# A nanobody against the glycine cleavage system H protein

The starting design was a nanobody modelled against a patch of strands and loops on the glycine cleavage system H protein. All structures and effects described here were computed, and none was measured.

Target sequence: MNTPSNLKYAKSDEWFDPATGKVGITDFAQSQLSDIVFVEILVEEGEDITAGKPIASVESVKASAEIYAPASGKVSKVNQGVVEKPELINSDPFGEAWLIQLDGGTAGDLMDSSAYEADSASRAH

Starting nanobody: QVQLQESGGGLVQAGGSLRVSCAASGRTSGINFMAWFRQAPGKEREFLAAMNWRGRTNYGDSVRGRFTISRDYAKNSVDLQLDGLRPEDTAVYYCAAFVRTGYGPGRELRQYWGQGTQVTVSS

Here is the predicted structure of the unmutated complex.
């Protein structure tokens, strides 16, 4: 299970990169969902969002799930690449499979990598 | 309780085309999306294409641009048009339906699978 130490993590399995403003779902999340078949981004570039707002919907062979903002800020970019190739979430969840990018993002109550590893391990099946 | 029946497989020469169909019966109202997969002997099952209830589609990289998923409302089926077939496309082609088990977001999907239809592409 990969949990990069430079990221911050939500209990709902989103990651936030404070250096770049990018947001995605974790390696733990993609492993629990299995093959991702559809991604829909629920927010638009220029939109101001608050932590906890639904920002994406993903559908896998196992589940349909909403993805929530781990931070508040203005959406500067949305990633159409992951919408066109949802399988990137499975293969590169921290790289190419970012979902949105926030300008001036302010993290909510997030975990560091060690805390997230402990939390997700307690939820593993 | 969804039952799926694939049809339309067969033998075709390389470069040829086939249309495989998936008829769904039973309690179909809860289907969130339907998809096509294939499996060749000794290989893992491979995702080919999916269509959700809103008509959005997605394709696996190996078949993008060659295969087309569509709905046939007259036949109540989800079809996969297989164009530009190669010997490497030889496999059993499976239809699957992914059904929501309740209401609201974040729901587990129940999987229903057909028995498959053989597609054989000769060189």
């Amino acid at each position: 299970m990969n949990t990069p130490s430079n990221l911050k993590y939500a209990k709902s399995d989103e990651w936030f990169d404070p250096a770049t403003g990018k947001v995605g779902i974790t390696d733990f999340a993609q492993s629990q969902l299995s093959d991702i078949v559809f991604v829909e981004i629920l927010v638009e570039e220029g939109e101001d969002i608050t932590a906890g707002k639904p920002i994406a919907s993903v559908e896998s062979v196992k589940a349909s799930a909403e993805i929530y903002a781990p931070a508040s800020g203005k959406v500067s970019k949305v990633n159409q690449g992951v919408v066109e190739k949802p399988e990137l979430i499975n293969s590169d969840p921290f790289g190419e499979a970012w979902l949105i990018q926030l300008d001036g993002g302010t993290a909510g109550d997030l975990m560091d990598s060690s805390a997230y590893e402990a939390d997700s391990a307690s939820r593993a099946h | 309780q969804v039952q799926l029946q694939e049809s339309g497989g067969g033998l075709v020469q390389a470069g040829g085309s086939l249309r495989v169909s998936c008829a769904a019966s039973g309690r179909t109202s809860g289907i969130n999306f339907m998809a096509w997969f294939r499996q060749a002997p000794g290989k893992e099952r491979e995702f080919l294409a999916a269509m959700n209830w809103r008509g959005r589609t997605n394709y696996g990289d190996s078949v993008r641009g060659r295969f087309t998923i569509s709905r046939d409302y007259a036949k109540n089926s989800v079809d996969l048009q297989l164009d530009g077939l190669r010997p490497e496309d030889t496999a059993v082609y499976y239809c699957a339906a992914f059904v929501r088990t309740g209401y609201g977001p974040g729901r587990e999907l129940r999987q229903y699978w057909g028995q498959g239809t053989q597609v054989t592409v000769s060189s």

Numbering is sequential along each chain and follows no antibody scheme.

The binder's Phe33, in CDR1, lay against target Val37, Phe38 and Ser60, while its Asn32 hydrogen-bonded to target Glu59. Framework Phe47 also covered Val37. CDR2 gathered around target Phe38 and formed a salt bridge from its Arg54 to target Glu40. CDR3 followed the target from Val61 to Ser64, combining nonpolar contact with backbone hydrogen bonds.

Each trial mutated the baseline, meaning the best design up to that point.

## Trial 1: proline in place of Glu108

The Pro108 variant was predicted to bind as tightly as the baseline and was not kept. Both glutamate and proline only grazed target Lys62 and Ala63, suggesting that the acid contributed little despite the nearby lysine.

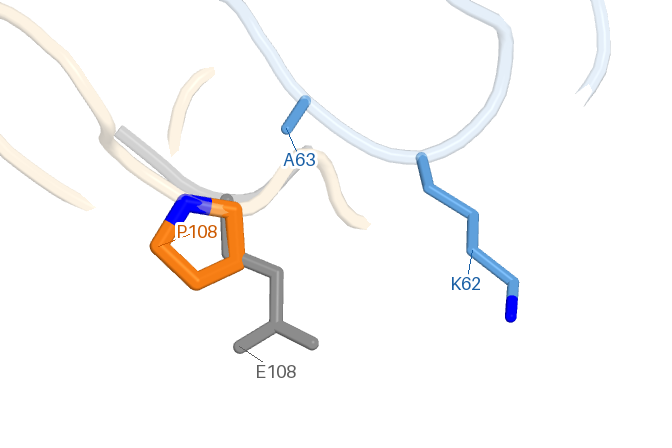
Proline in place of Glu108 near target Lys62 and Ala63, with the old side chain gray, the new one orange and target residues blue. Only one of the repeated predictions is pictured each time, with dashes for its possible hydrogen bonds; only those that persist from model to model count as bonds in the text.

## Trial 2: serine in place of Asn32, methionine in place of Phe33, glycine in place of Pro105

The computed effect of these mutations on binding was strongly unfavorable, and they were dropped. Ser32 lost the hydrogen bond to target Glu59, which binder Asn52 took up. Met33 still covered target Val37 and Phe38 but not Ser60, and Gly105 gave up a faint contact with target Ser64 and Glu66. Binder Arg56 also lost its bond to the target's Val39 backbone. No single mutation could be blamed.

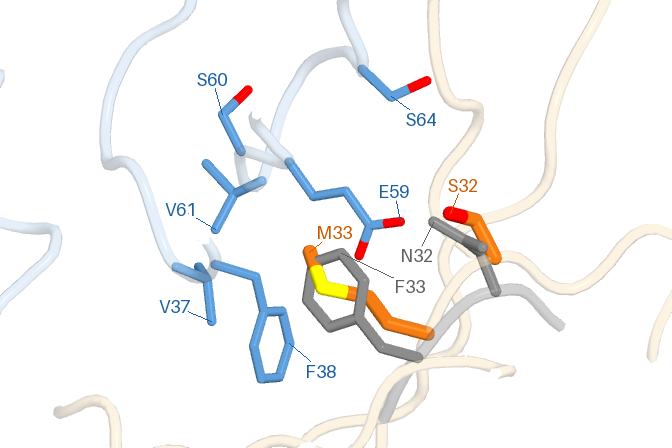
Methionine in place of Phe33 and serine in place of Asn32, with target Val37, Phe38, Glu59 and Ser60.

## Trial 3: glycine in place of Pro105

The Gly105 variant and the baseline were predicted to bind about equally, so the baseline stood. Proline's light touch on target Ser64 and Glu66 disappeared, while binder Arg107 settled against Ser64. The rigid ring seemed dispensable.

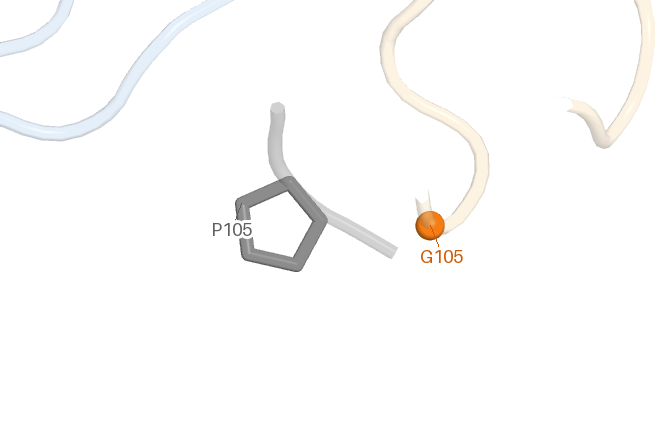
Glycine in place of Pro105, with the old binder laid onto the new pose and no target residue close enough to draw.

## Trial 4: serine in place of Asn32, methionine in place of Phe33

This pair was expected to leave the binder less able to bind, though by a smaller margin than in trial 2, and was discarded. Ser32 kept the hydrogen bond to target Glu59 this time, but Met33 again missed target Ser60. A flexible thioether may fill this site less well than a broad aromatic ring, although neither mutation was tested alone.

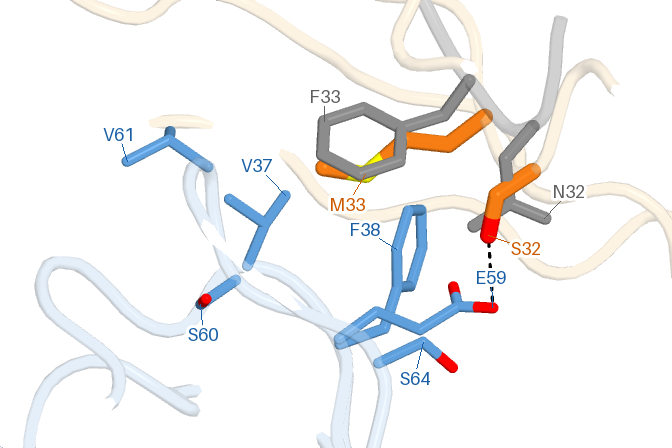
Methionine in place of Phe33 and serine in place of Asn32, beside target Val37, Phe38, Glu59 and Ser60.

## Trial 5: isoleucine in place of both Arg56 and Thr57, tyrosine in place of Pro105

The resulting nanobody was a looser predicted binder than the baseline and was set aside. Ile56 rested on target Phe38 but lost arginine's hydrogen bond to the target's Val39 backbone. Ile57 and Tyr105 remained peripheral, brushing target Phe38 and Glu66 respectively. The added nonpolar contact may not have repaid the lost bond.

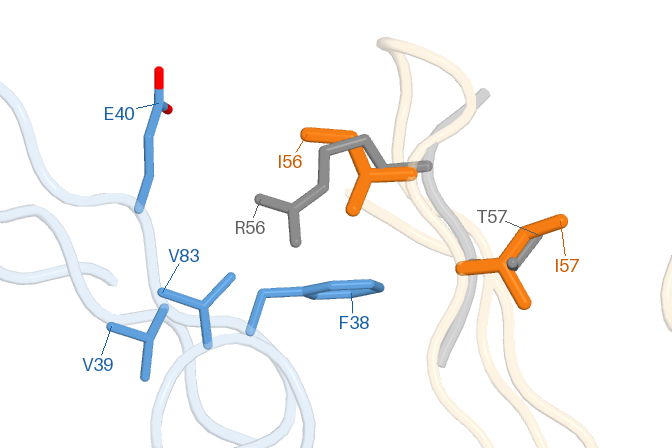
Isoleucine in place of both Arg56 and Thr57, near target Phe38, Val39 and Glu40.

## Trial 6: isoleucine in place of Ala50, tryptophan in place of Phe98, tyrosine in place of Gly106

The predicted effect was strongly unfavorable, and the baseline remained. Ala50 had fitted against target Phe38 and Phe98 against target Val61, while Gly106 skimmed target Ser64 and Ala65. The variant could not be placed reliably, so its contacts were unknown. Every mutation added bulk, making crowding a plausible cause.

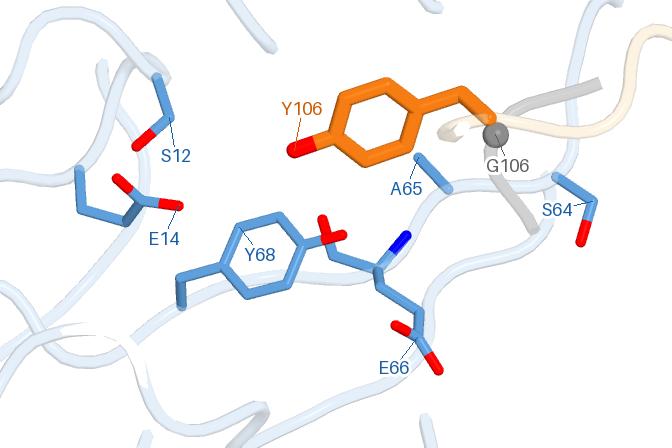
Tyrosine in place of Gly106, laid onto the earlier design's pose near target Ser64, Ala65, Glu66 and Tyr68.

## Trial 7: histidine in place of Gly106

Against the baseline, the His106 variant was predicted to bind tighter, and it became the new baseline. Where glycine had hardly reached the target, the imidazole ring lay against target Ala65. Neighboring binder Pro105 gained a backbone-to-backbone hydrogen bond with target Glu66. Histidine probably both filled space and helped align the loop with the target strand.

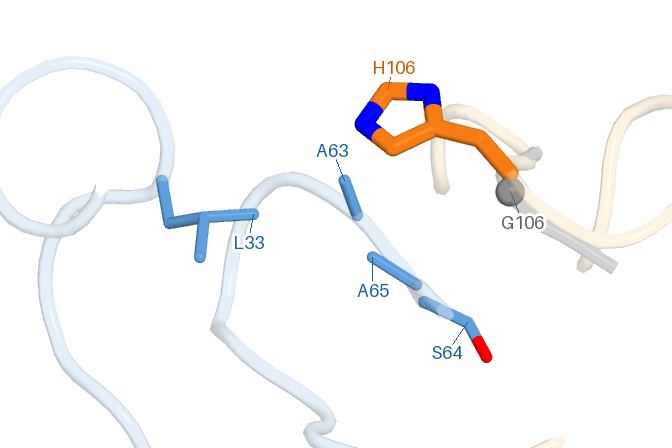
Histidine in place of Gly106, with target Leu33, Ala63, Ser64 and Ala65.

## Trial 8: glycine in place of Pro105, proline in place of Glu108, phenylalanine in place of Leu109

Together these were expected to leave the binder better able to bind, and all were carried forward. Leu109 had touched target Lys62 and Ala63. Phe109 also spread over target Glu59, Ser60 and Ser64, retaining the backbone bond to Lys62, although binder Phe33 lost contact with Ser60. Gly105 preserved the backbone bond to target Glu66, and Pro108 stayed marginal.

Since the glycine and proline had each been neutral earlier, the larger ring at 109 was the likeliest contributor, but it was never isolated.

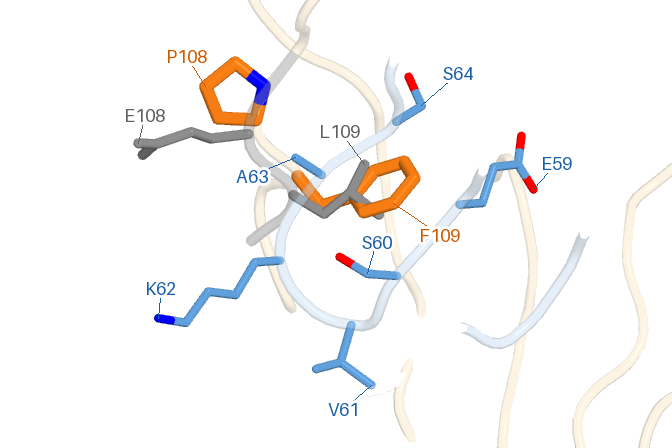
Phenylalanine in place of Leu109 and proline in place of Glu108, along target Glu59 through Ser64.

## Trial 9: serine in place of Gly30

The Ser30 variant was modelled as an equally tight binder and was not adopted. Neither residue at this CDR1 position held a lasting contact with the target, so the new hydroxyl apparently had no partner there.

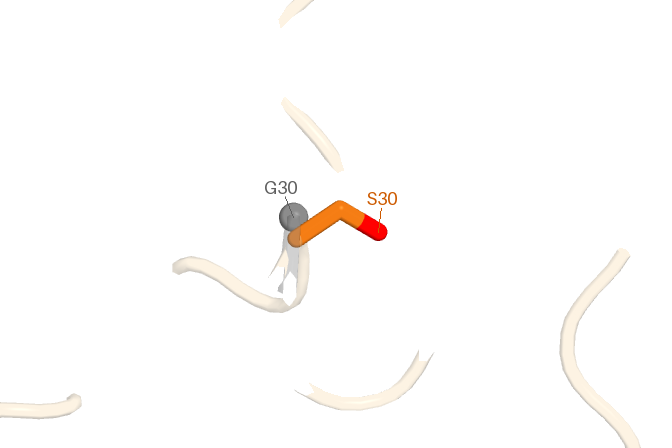
Serine in place of Gly30, with no target residue close enough to draw.

## Trial 10: tyrosine in place of Phe109

The computed effect on binding was unfavorable, and phenylalanine stayed. Tyrosine kept the other contacts at this position but exchanged packing against target Glu59 for a hydrogen bond to it. Binder Arg100 also came to rest on target Ser64. Moving a hydroxyl out of water carries a cost, which the new bond may not have covered.

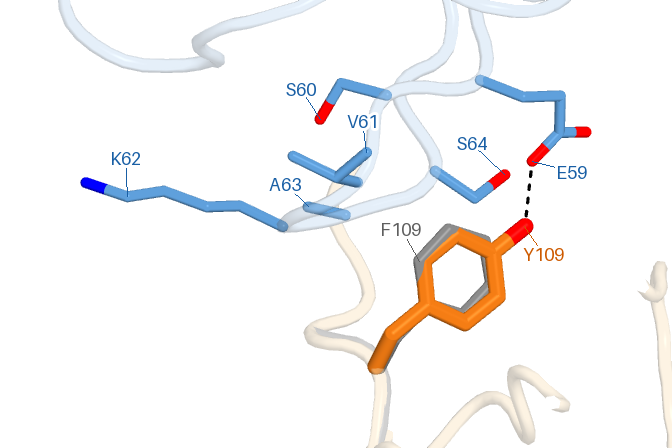
Tyrosine in place of Phe109, along target Glu59 through Ser64.

## Trial 11: proline in place of Arg100, lysine in place of Arg110

This variant was predicted to bind tighter than the baseline and replaced it. Arg100 had only brushed target Ser64, whereas Pro100 made no persistent contact, nor did either residue at 110. Binder Asn32 even lost its hydrogen bond to target Glu59. The contacts did not explain the gain, and a stiffening of CDR3 by proline remained conjecture.

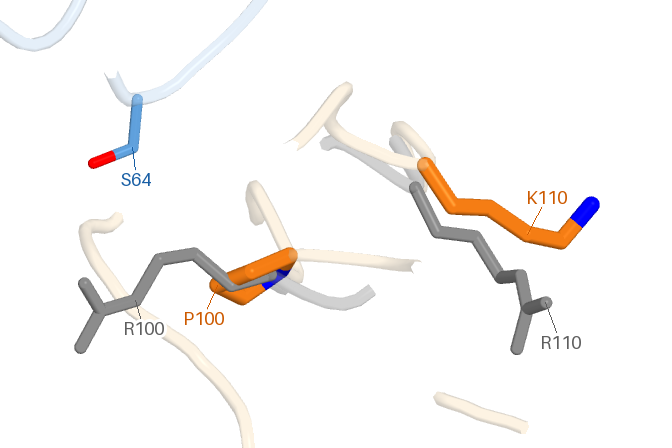
Proline in place of Arg100 and lysine in place of Arg110, with target Ser64.

## Trial 12: methionine in place of Asn52, phenylalanine in place of Thr57, aspartate in place of Phe98

These mutations were expected to leave the binder far less able to bind and were rejected. Asn52 had lain against target Phe38, with Thr57 at its edge, and Phe98 had covered target Val61. No dependable binding mode emerged. A carboxylate is a poor partner for valine, though the larger CDR2 side chains could also have interfered.

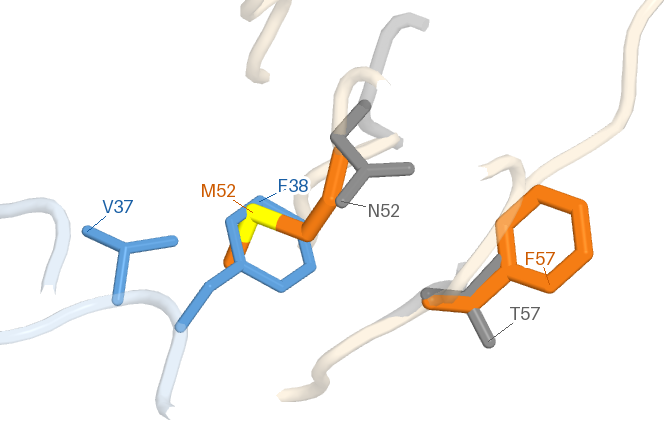
Methionine in place of Asn52 and phenylalanine in place of Thr57, laid onto the earlier design's pose by target Val37 and Phe38.

## Trial 13: asparagine in place of both Phe98 and Gln111, threonine in place of Pro108

The result was a much looser predicted binder, with an uncertain placement, and was not retained. In the baseline, Phe98 covered the side chain of target Val61 and Gln111 hydrogen-bonded to its backbone, while Pro108 contributed little contact. The smaller amides may have undone both holds on that valine.

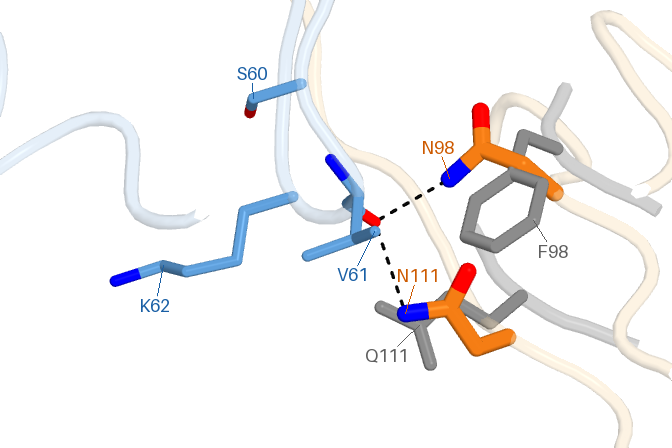
Asparagine in place of both Phe98 and Gln111, near target Ser60, Val61 and Lys62.

## Trial 14: glutamate in place of Ala50, arginine in place of Gly105

The predicted effect was strongly unfavorable, leaving the baseline unchanged and the variant without a trustworthy pose. Glutamate put charge and bulk where alanine had met target Phe38, a likely mismatch. Arginine might also have disturbed the backbone pairing of position 105 with target Glu66, and the two effects could not be separated.

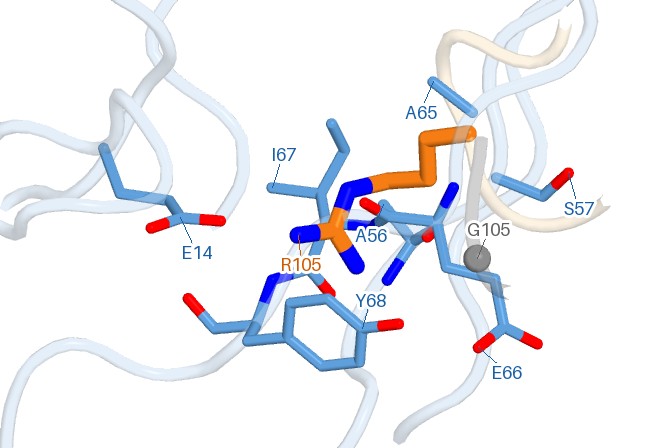
Arginine in place of Gly105, laid onto the earlier design's pose near target Glu14, Ala65, Glu66 and Tyr68.

## Trial 15: glycine in place of Phe33

The Gly33 variant was predicted to bind far more weakly than the baseline and was discarded. The ring's contacts with target Val37, Phe38 and Glu59 vanished. Binder Phe109 also lost target Glu59 and Ser60, and binder Arg56 lost its bond to target Val39. A restored bond from binder Asn32 to Glu59 and extra CDR2 contact with Phe38 did not compensate. Phe33 appeared to support its neighbors as well as covering the target.

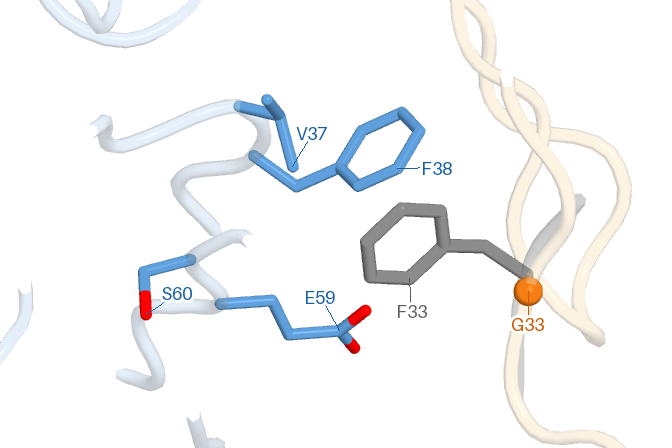
Glycine in place of Phe33, with target Val37, Phe38, Glu59 and Ser60.

## Trial 16: asparagine in place of Thr57, histidine in place of Arg107

This pair was expected to leave the binder less able to bind and was not kept. Asn57 grazed target Phe38 as threonine had. His107 retained the backbone bond to target Ser64 and added packing there, so the contacts offered no clear reason for the decline.

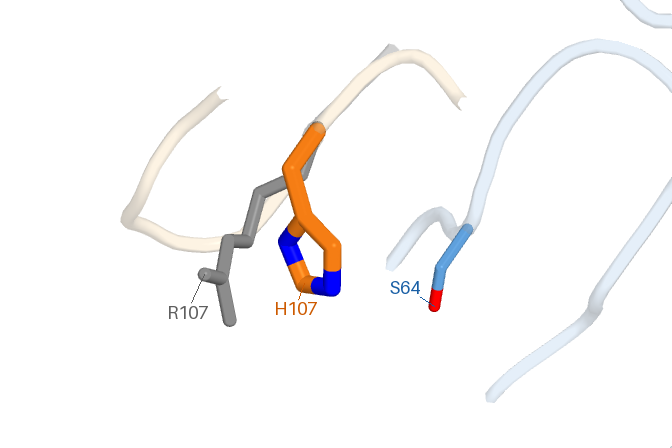
Histidine in place of Arg107, beside target Ser64.

## The best design

The baseline from trial 11 was the best overall, with a confidently modelled interface and much better predicted binding than the start. Its changes all lay in CDR3: Pro100, Gly105, His106, Pro108, Phe109 and Lys110.

Final nanobody: QVQLQESGGGLVQAGGSLRVSCAASGRTSGINFMAWFRQAPGKEREFLAAMNWRGRTNYGDSVRGRFTISRDYAKNSVDLQLDGLRPEDTAVYYCAAFVPTGYGGHRPFKQYWGQGTQVTVSS

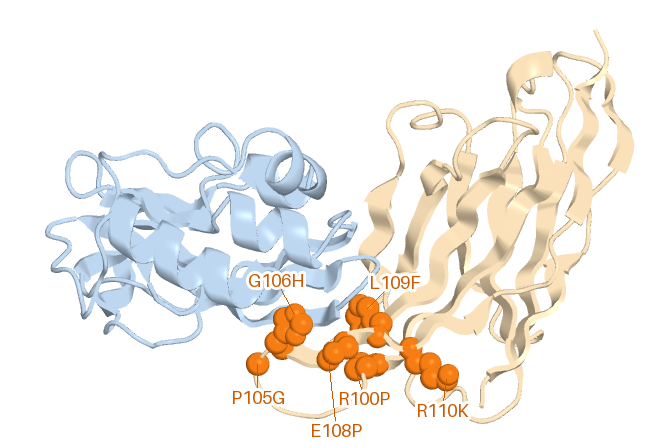
The whole final complex, with the target pale blue, the binder pale orange and side chains that differ from the start as orange spheres.

## What this target wants from a binder

The predictions favored aromatic cover for the target's nonpolar patches: binder Phe33 on Val37 and Phe38, binder Phe98 on Val61, and binder Phe109 across Glu59, Ser60 and Lys62 to Ser64. They also favored histidine over glycine at binder position 106, which finally rested on target Ala63.

Backbone hydrogen bonds framed this packing. Binder Gly105, Arg107 and Phe109 paired with target Glu66, Ser64 and Lys62, while binder Arg56, Asn58 and Gln111 reached the backbones of target Val39, Val37 and Val61. Binder Arg54, Asp61 and Arg64 formed salt bridges with target Glu40, Lys85 and Glu87, though their value went untested.

The predictions disfavored stripping the side chain from binder position 33 or adding a hydroxyl to Phe109. Enlarging Ala50, replacing Phe98 and removing Arg56 also accompanied weaker predicted binding, but only in combination with other mutations, so those cautions were less certain.